A methionine on a β-strand sat at the heart of this site, offering its flexible, hydrophobic side chain to two of a nanobody's loops at once. The target was a DUF3710 domain-containing protein from Streptomyces, possibly just one domain of it.

Target sequence: MVSLVDLGGLLVPTGPGVKMELMTSRDGSLAAVTVIRGRTAIQLQAFRVLPDTSWATVREQLARSIRRHGGSVEERVGRAGAELQAVVRIQGPPGKDRQTVRVLGSDGPGRLLRGFVTGVGAAPDSEEEWPYDTFQGTVVRTSSAPRRTDTLIVLRPPQQGA

Starting nanobody: QVQLVESGGGSVQAGGSLRLSCAASGYTDSIAQMAWFRQAPGKGDERVAVINTKYGRTNYADSVKGRFTISQDNAKNTVYLQMNSLKPEDTALYYCASKEVDPDNGPEINWGQGTQVTVSS

Modelled complex:
């Protein structure tokens, strides 16, 4: 049976062998959760978006940014729809200055869920399904209040043991 | 942009203790997580300990749970790895890493240069 951990703005699948790490953005808010199983992780973020913002537009912008910063990227169709398969440049010594990433996205009414898969499950030929299971099982919880700009859906820690 | 400097490595007999330090400089306000990884000769990296810098939540690899403790300085620029009950299989190059979240560019990971830990039987 799959359990969901309530992080306020996201309900995230969990189970045996799964660890979760809460991630703080530059402004100090809790901006993402990284779900880890074995040697694979997926970092989840959600946004409230205006009608002209979609996974397609965000995906194109991200691909441009990856290439601008010295990475490589291709678009492909995966189990959750259009996705990016990329190698990004990172800070580190030789042998630790690149990272393989697969980027997933899903549009919803006024919202966007984005996932960054890393580790062995991010390899182009990986057959691991659990990152997709986790991504597709994640529920975005947001208010219907009007918004003037795209905004990150801020998370909160789970209460006492989730 | 974030620079990480490890220290505290060295040689110790099995059963002994060591404390590693990782000092961060640069754009440290954006760091969401600090971690210790290790790489033994001929093996891949193993993430041994991680700490959320805002909330202090920690996670450990099963191989070190109960023996290693990650902690942070109140100033938030230094993390430590207290390593007790050391075993020869803990011999490795230990790396500090930082992660930040940037909504425009995705996760960023920064690595230090590493500090050697050698545990003799």
């Amino acid at each position: 049976m799959v359990s969901l951990v309530d992080l306020g703005g996201l309900l995230v699948p969990t189970g045996p062998g799964v660890k979760m790490e809460l991630m703080t953005s530059r402004d100090g808010s809790l901006a993402a959760v990284t779900v880890i199983r074995g040697r694979t992780a997926i970092q989840l973020q959600a946004f409230r978006v205006l009608p002209d913002t979609s996974w397609a537009t965000v995906r194109e912008q991200l691909a441009r940014s990856i290439r601008r910063h010295g990475g490589s990227v291709e678009e492909r169709v995966g189990r959750a729809g259009a996705e990016l398969q990329a190698v990004v440049r990172i800070q580190g010594p030789p042998g630790k200055d690149r990272q393989t990433v697969r980027v997933l996205g899903s549009d919803g009414p006024g919202r966007l869920l984005r996932g960054f898969v890393t580790g062995v499950g991010a390899a182009p030929d990986s057959e691991e399904e659990w990152p997709y299971d986790t991504f597709q099982g994640t529920v975005v919880r947001t208010s219907s209040a009007p918004r003037r700009t795209d905004t990150l859906i801020v998370l909160r820690p789970p209460q006492q043991g989730a | 942009q974030v620079q990480l400097v490890e220290s505290g490595g060295g040689s110790v007999q099995a059963g002994g203790s060591l404390r590693l330090s990782c000092a961060a400089s640069g754009y440290t306000d954006s760091i969401a997580q600090m971690a210790w990884f290790r790489q033994a000769p001929g093996k891949g990296d193993e993430r041994v300990a991680v700490i959320n810098t805002k909330y202090g939540r920690t996670n450990y690899a099963d191989s070190v749970k109960g023996r290693f403790t990650i902690s942070q300085d109140n100033a938030k620029n230094t993390v430590y790895l207290q390593m007790n009950s050391l075993k020869p299989e803990d011999t490795a190059l230990y790396y500090c890493a930082s992660k930040e979240v940037d909504p425009d560019n995705g996760p960023e990971i920064n690595w230090g240069q590493g500090t050697q830990v050698t545990v003799s039987s």

Numbering runs sequentially along each chain and follows no antibody scheme. All structures were computed, and every change in binding reflects a model's assessment of the interface rather than a measurement.

At the start, the binder's CDR1 and CDR2 lay along the target strand from K19 to T24, with CDR1 and CDR3 sharing that methionine, M23. CDR3 also reached the target's Q43, R114 and F116, while the framework met the target loop carrying Q91 and K96. Each step was made on, and compared with, the best design so far, called the baseline.

The first step was K54P in CDR2, where the lysine rested against target T24 and G28 and hydrogen-bonded to the G28 backbone. Predicted binding hardly changed, and the lysine stayed. Proline still touched T24, and the binder's Y55 took over the bond to G28, which may have offset the losses nearby.

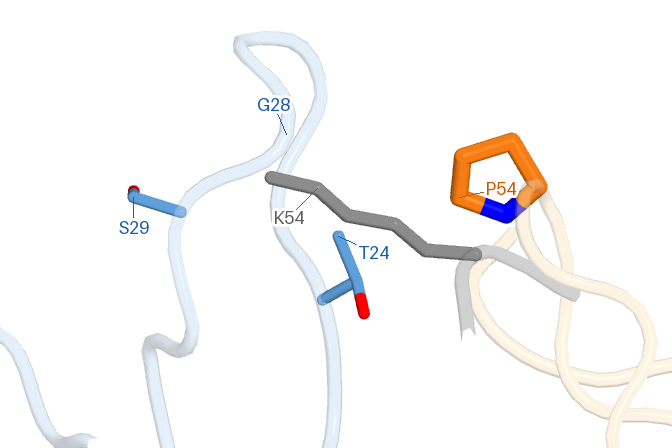
K54P is shown beside target T24, G28 and S29, with the old side chain gray, the new one orange and the target blue. Each close-up shows one of several predicted models, with close polar atoms joined by dashes; some don't hold up in repeat predictions, and the text doesn't count them.

N110S shortened a CDR3 asparagine that lay against target Q91. The variant was predicted to bind about as well and was not kept. Serine only grazed Q91, suggesting that this side-chain contact contributed little.

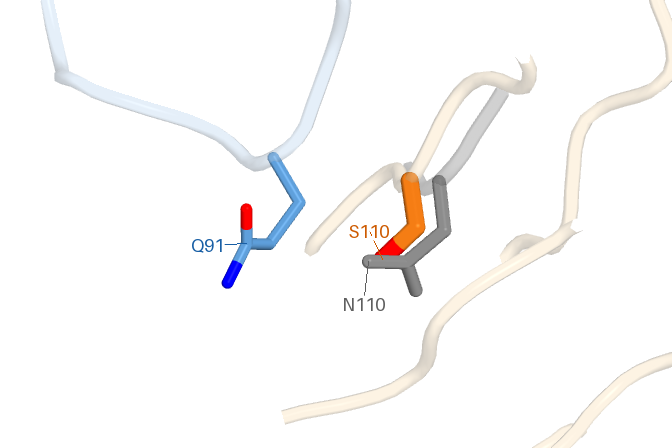
N110S is shown beside target Q91.

V101T put a hydroxyl on a CDR3 residue that leaned on target M23. This was predicted to impair binding, so valine remained. The complex could not be placed reliably, leaving no new contacts to read. Since the two side chains are similar in shape, the likely cost was polarity beside the methionine.

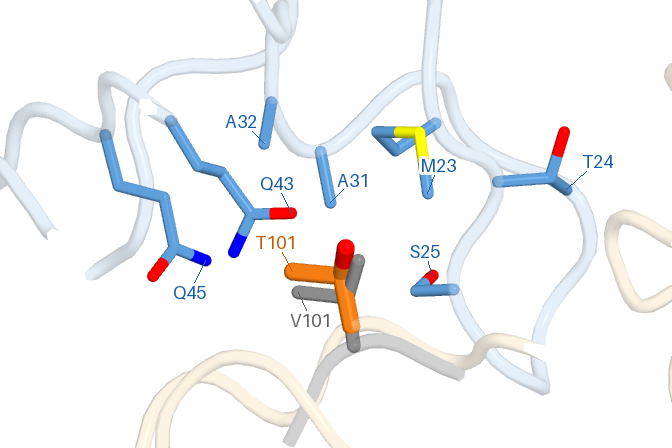
V101T is shown among target residues including M23, A31 and Q43.

Next came I109L, at a CDR3 position that only brushed target I90, Q91 and Q99. The leucine variant was predicted to bind worse and was dropped. Its pose was uncertain, and such faint contacts did not explain the loss, though isoleucine's β-branch may have helped shape the loop.

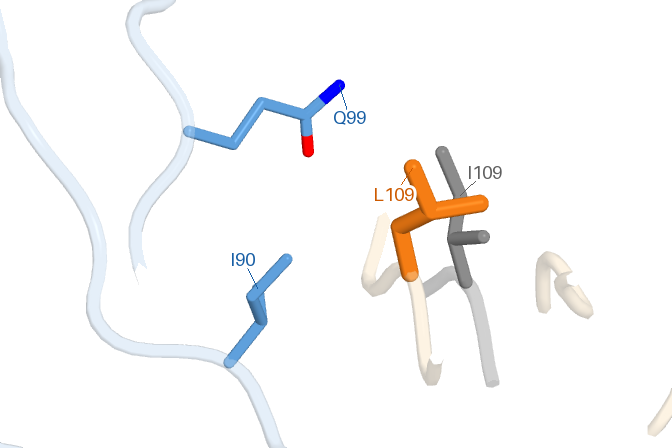
I109L is shown near target I90 and Q99.

Q33N removed a methylene from a CDR1 glutamine that hydrogen-bonded to target E21 and touched M23. It was predicted to improve binding greatly and became the baseline. Asparagine kept the M23 contact and bonded to the target's T24 backbone instead. The binder's N52 gained a bond to T24, and its G44 and D45 backbones engaged target R39, although binder R47 lost its salt bridge to E21. The shorter amide probably let the nanobody settle more snugly against the strand.

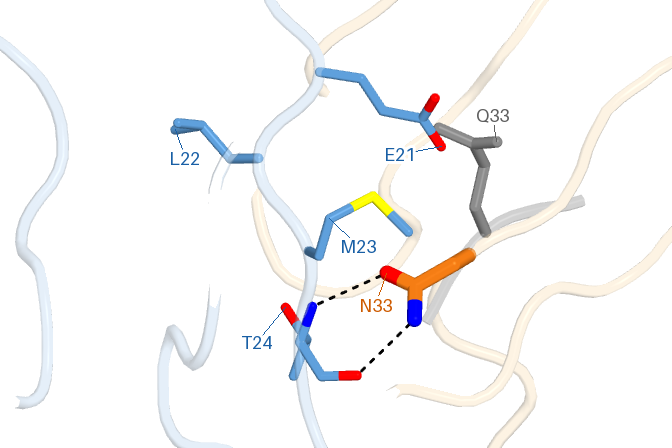
Q33N is shown along target E21, L22, M23 and T24.

K99V/P103E changed two CDR3 residues: a lysine against target M23 and a proline whose backbone bonded to target R114. The pair was predicted to improve binding, and both were carried forward. Valine still touched M23, while glutamate kept the backbone bond and lay against target F47 and L152. Removing a charge beside the methionine could have helped, as could the packing at binder position 103, but neither substitution was tested alone.

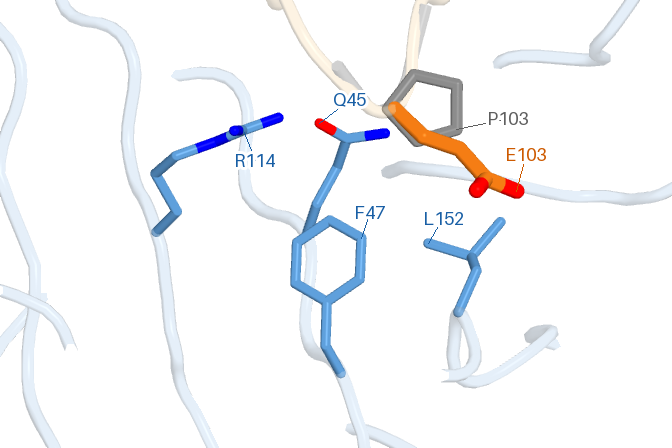
P103E is shown with target Q45, F47, R114 and L152.

K54R returned to the CDR2 lysine, which in this baseline bonded to the backbone of target G28. Binding was predicted to stay much the same, and the baseline stood. Arginine preserved the bond and added packing against target T24 and G28, apparently with little to gain at this tolerant position.

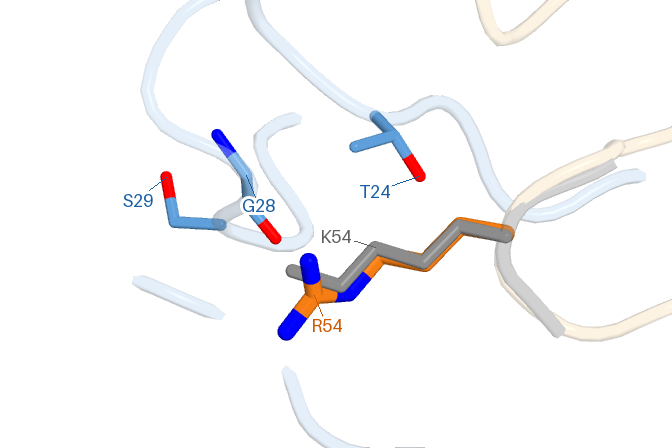
K54R is shown beside target T24, G28 and S29.

N52R replaced a CDR2 asparagine that hydrogen-bonded to both the target's L22 backbone and T24. The variant was predicted to bind far worse and was discarded. Arginine touched L22 and still bonded to its backbone, but the T24 bond disappeared, and binder Y55 and R57 lost their contacts with target P157 and L22, respectively. The long side chain probably disrupted a close fit that depended on a compact amide.

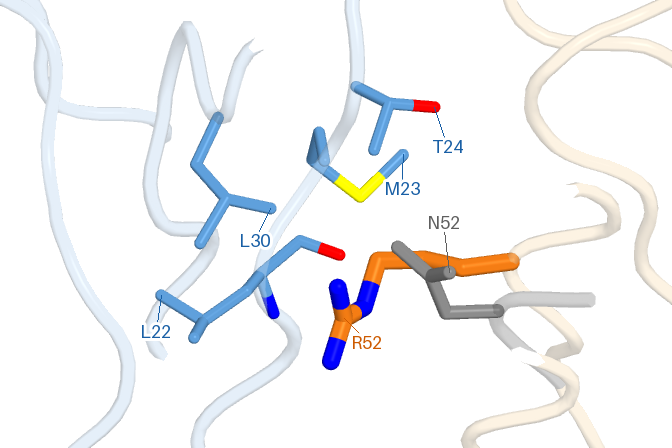
N52R is shown with target L22, M23, T24 and L30.

N33R altered the CDR1 asparagine that touched target M23 and bonded to the T24 backbone. It was predicted to impair binding severely, and asparagine was retained. No dependable pose emerged, but the preference for asparagine over both glutamine and arginine suggested that a long side chain fitted poorly here.

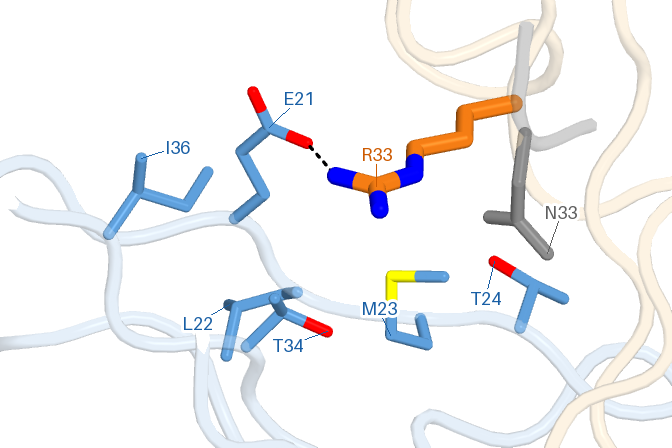
N33R is shown near target residues including E21, M23, T24 and I36.

I51V trimmed a CDR2 residue with no consistent contact with the target. Predicted binding was essentially unchanged, so isoleucine stayed. Valine made no lasting contact either, and the missing carbon presumably mattered little to the interface.

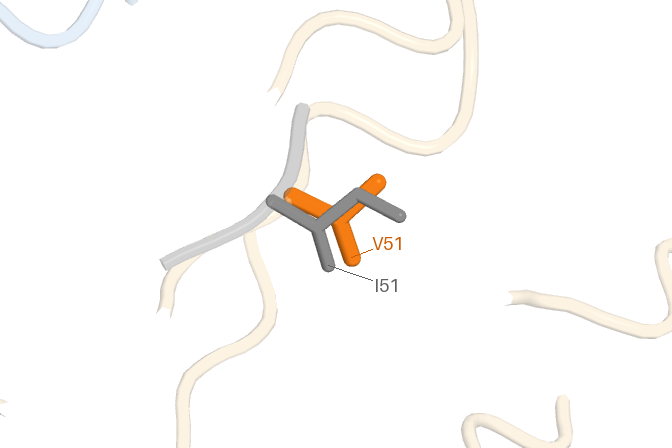
I51V is shown with no target residue close enough to draw.

P107L/N110R changed a CDR3 proline nestled against target Q43 and F116, along with the asparagine that now only skimmed target Q91. Together they were predicted to impair binding, and neither was kept. Leucine touched Q43 but lost F116, while arginine lay against Q91 with its charge near target R26. Poorer packing, charge repulsion or both could have been responsible.

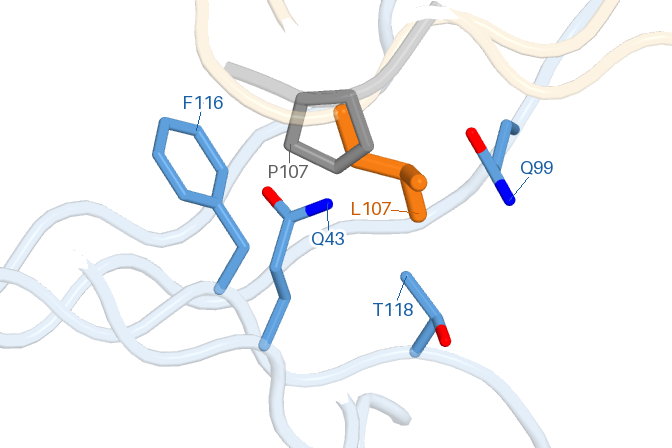
P107L is shown with target Q43, Q99, F116 and T118.

N52I put a hydrophobic side chain in place of the asparagine bridging the target's L22 backbone and T24. This variant was predicted to bind much worse and was set aside. Isoleucine touched both residues but bonded to neither, and the binder's Y55 and R57 again lost contacts. Taken with N52R, this pointed to a need for a small polar group able to make both bonds.

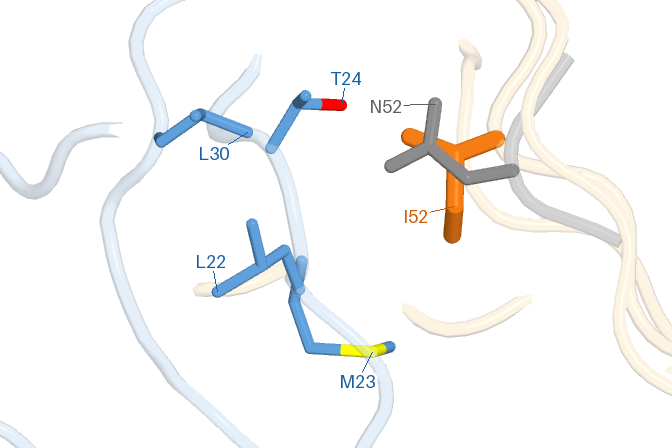
N52I is shown with target L22, M23, T24 and L30.

R57Q/V99I exchanged a CDR2 arginine lying on target L22 and the CDR3 valine on target M23. The prediction showed no real change in binding, and the baseline held. Glutamine kept the L22 contact and bonded to the target backbone at M20 and L22, while isoleucine stayed on M23. The new bonds may only have repaid the cost of displacing water, or been offset by packing lost elsewhere.

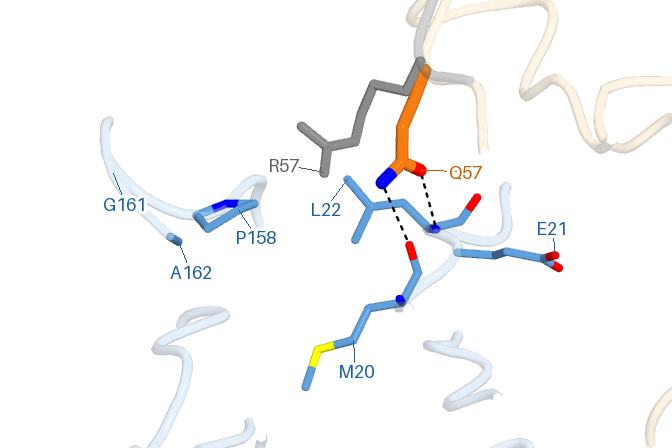
R57Q is shown near target residues including M20, L22 and P158.

N105D added a negative charge to a CDR3 residue hydrogen-bonded to S65 on a target helix. It was predicted neither to improve nor to impair binding appreciably, and was not adopted. Aspartate made the same bond, consistent with a serine hydroxyl accepting either partner.

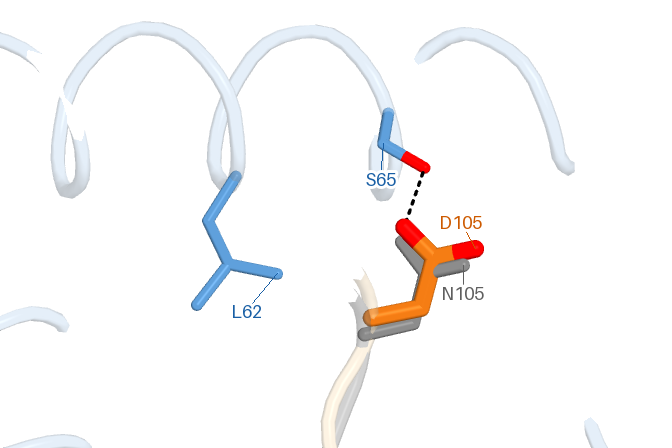
N105D is shown beside target L62 and S65.

A32S added a hydroxyl to the CDR1 alanine resting on target T24. The variant was predicted to bind better and became the baseline. Serine touched both M23 and T24 and bonded to the T24 backbone, while the binder's N33 moved its bond to the backbone of target L22. Adjacent small polar residues now held the strand together, which plausibly outweighed the loss of the salt bridge between binder E100 and target R26.

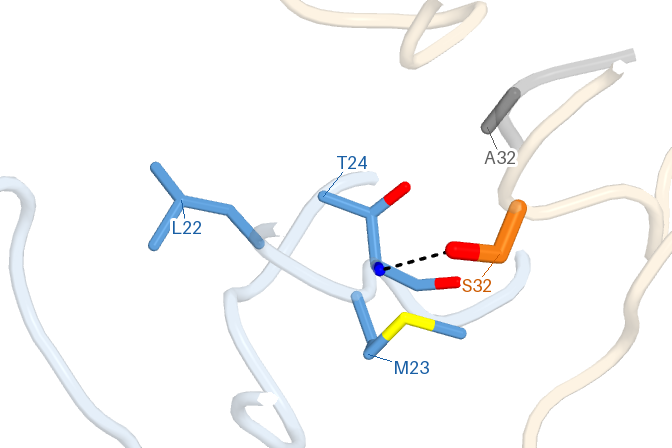
A32S is shown along target L22, M23 and T24.

D102T replaced a CDR3 aspartate that by then made only glancing contact with target Q45 and R114. It was predicted to impair binding, so aspartate remained. The threonine's backbone bonded to Q45, but the binder's D104 lost its backbone bond to R114, and its N33 lost the bond to target L22. Aspartate may have supported the loop's shape or complemented the nearby positive charge.

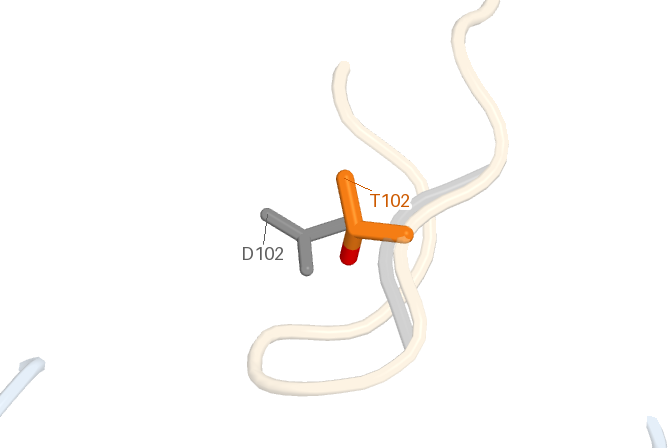
D102T is shown with no target residue near enough to include.

E103V changed the CDR3 glutamate that touched target L152 and bonded through its backbone to target R114. Binding was predicted to be about equal, and glutamate stayed. Valine kept both interactions and also reached target F47, suggesting that this position relied on its backbone and some packing more than on charge.

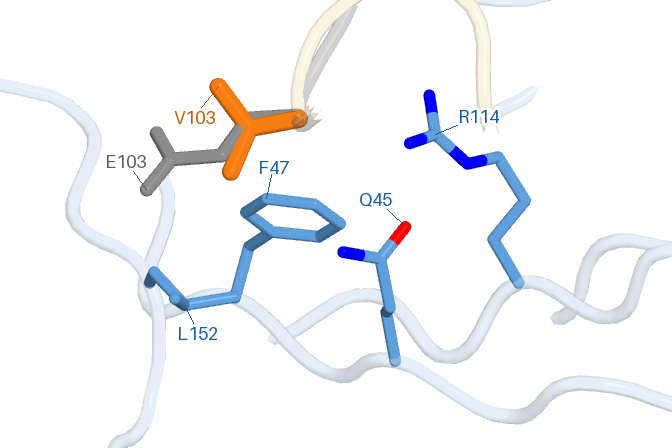
E103V is shown with target Q45, F47, R114 and L152.

R57T/P107S replaced the arginine against target L22 and the proline against target Q43 and F116. The pair left predicted binding roughly level and was not carried forward. Threonine had no stable contact, and serine traded the proline's packing for a hydrogen bond to Q43. That bond and a new salt bridge from binder D29 to target R26 may have compensated.

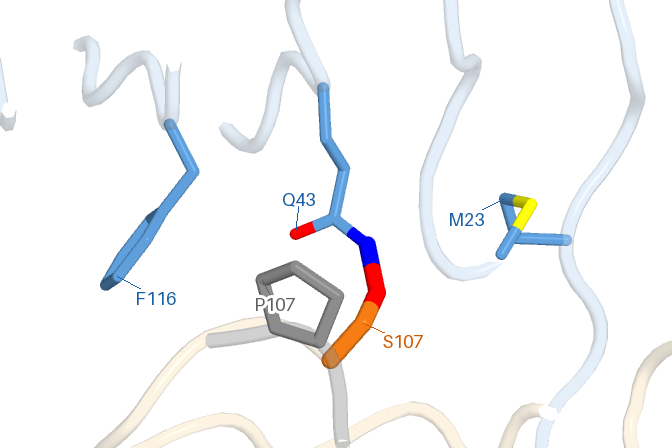
P107S is shown with target M23, Q43 and F116.

The best design overall was A32S/Q33N/K99V/P103E, which had a confidently modelled interface and was predicted to bind far better than the starting nanobody.

Final sequence: QVQLVESGGGSVQAGGSLRLSCAASGYTDSISNMAWFRQAPGKGDERVAVINTKYGRTNYADSVKGRFTISQDNAKNTVYLQMNSLKPEDTALYYCASVEVDEDNGPEINWGQGTQVTVSS

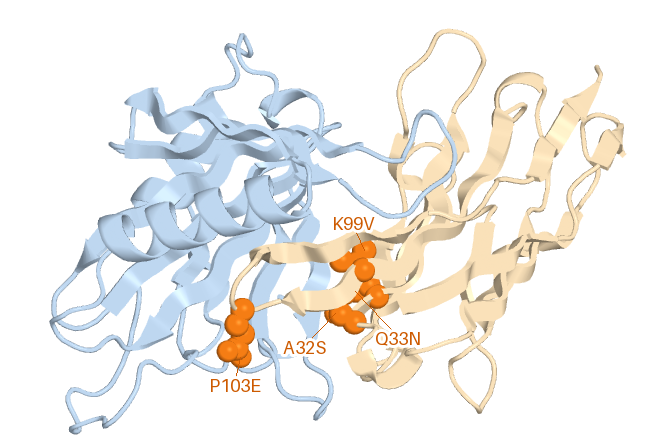
The whole final complex is shown with the target pale blue, the binder pale orange and the side chains of A32S/Q33N/K99V/P103E as orange spheres.

Above all, the predictions favored small polar side chains along the target strand from L22 to T24: serine at binder position 32 and asparagines at 33 and 52, each bonding to the target backbone. Beside target M23 they favored valine at binder position 101 and accepted valine or isoleucine at 99. Around this core, the best design held target R114 through the backbone of binder residues 103 and 104, target Q91 through the backbone of binder W111, and target K96 and E21 through salt bridges from binder D45 and R47, although these framework residues were never varied. Binder positions 51, 54, 57, 103 and 105 tolerated the alternatives tried.

On the binder, the predictions argued against long side chains at 33, arginine or isoleucine at 52, a hydroxyl at 101, and leucine at 107 combined with arginine at 110. They also favored keeping the binder's D102 and I109, whose sparse contacts understated the predicted cost of replacing them.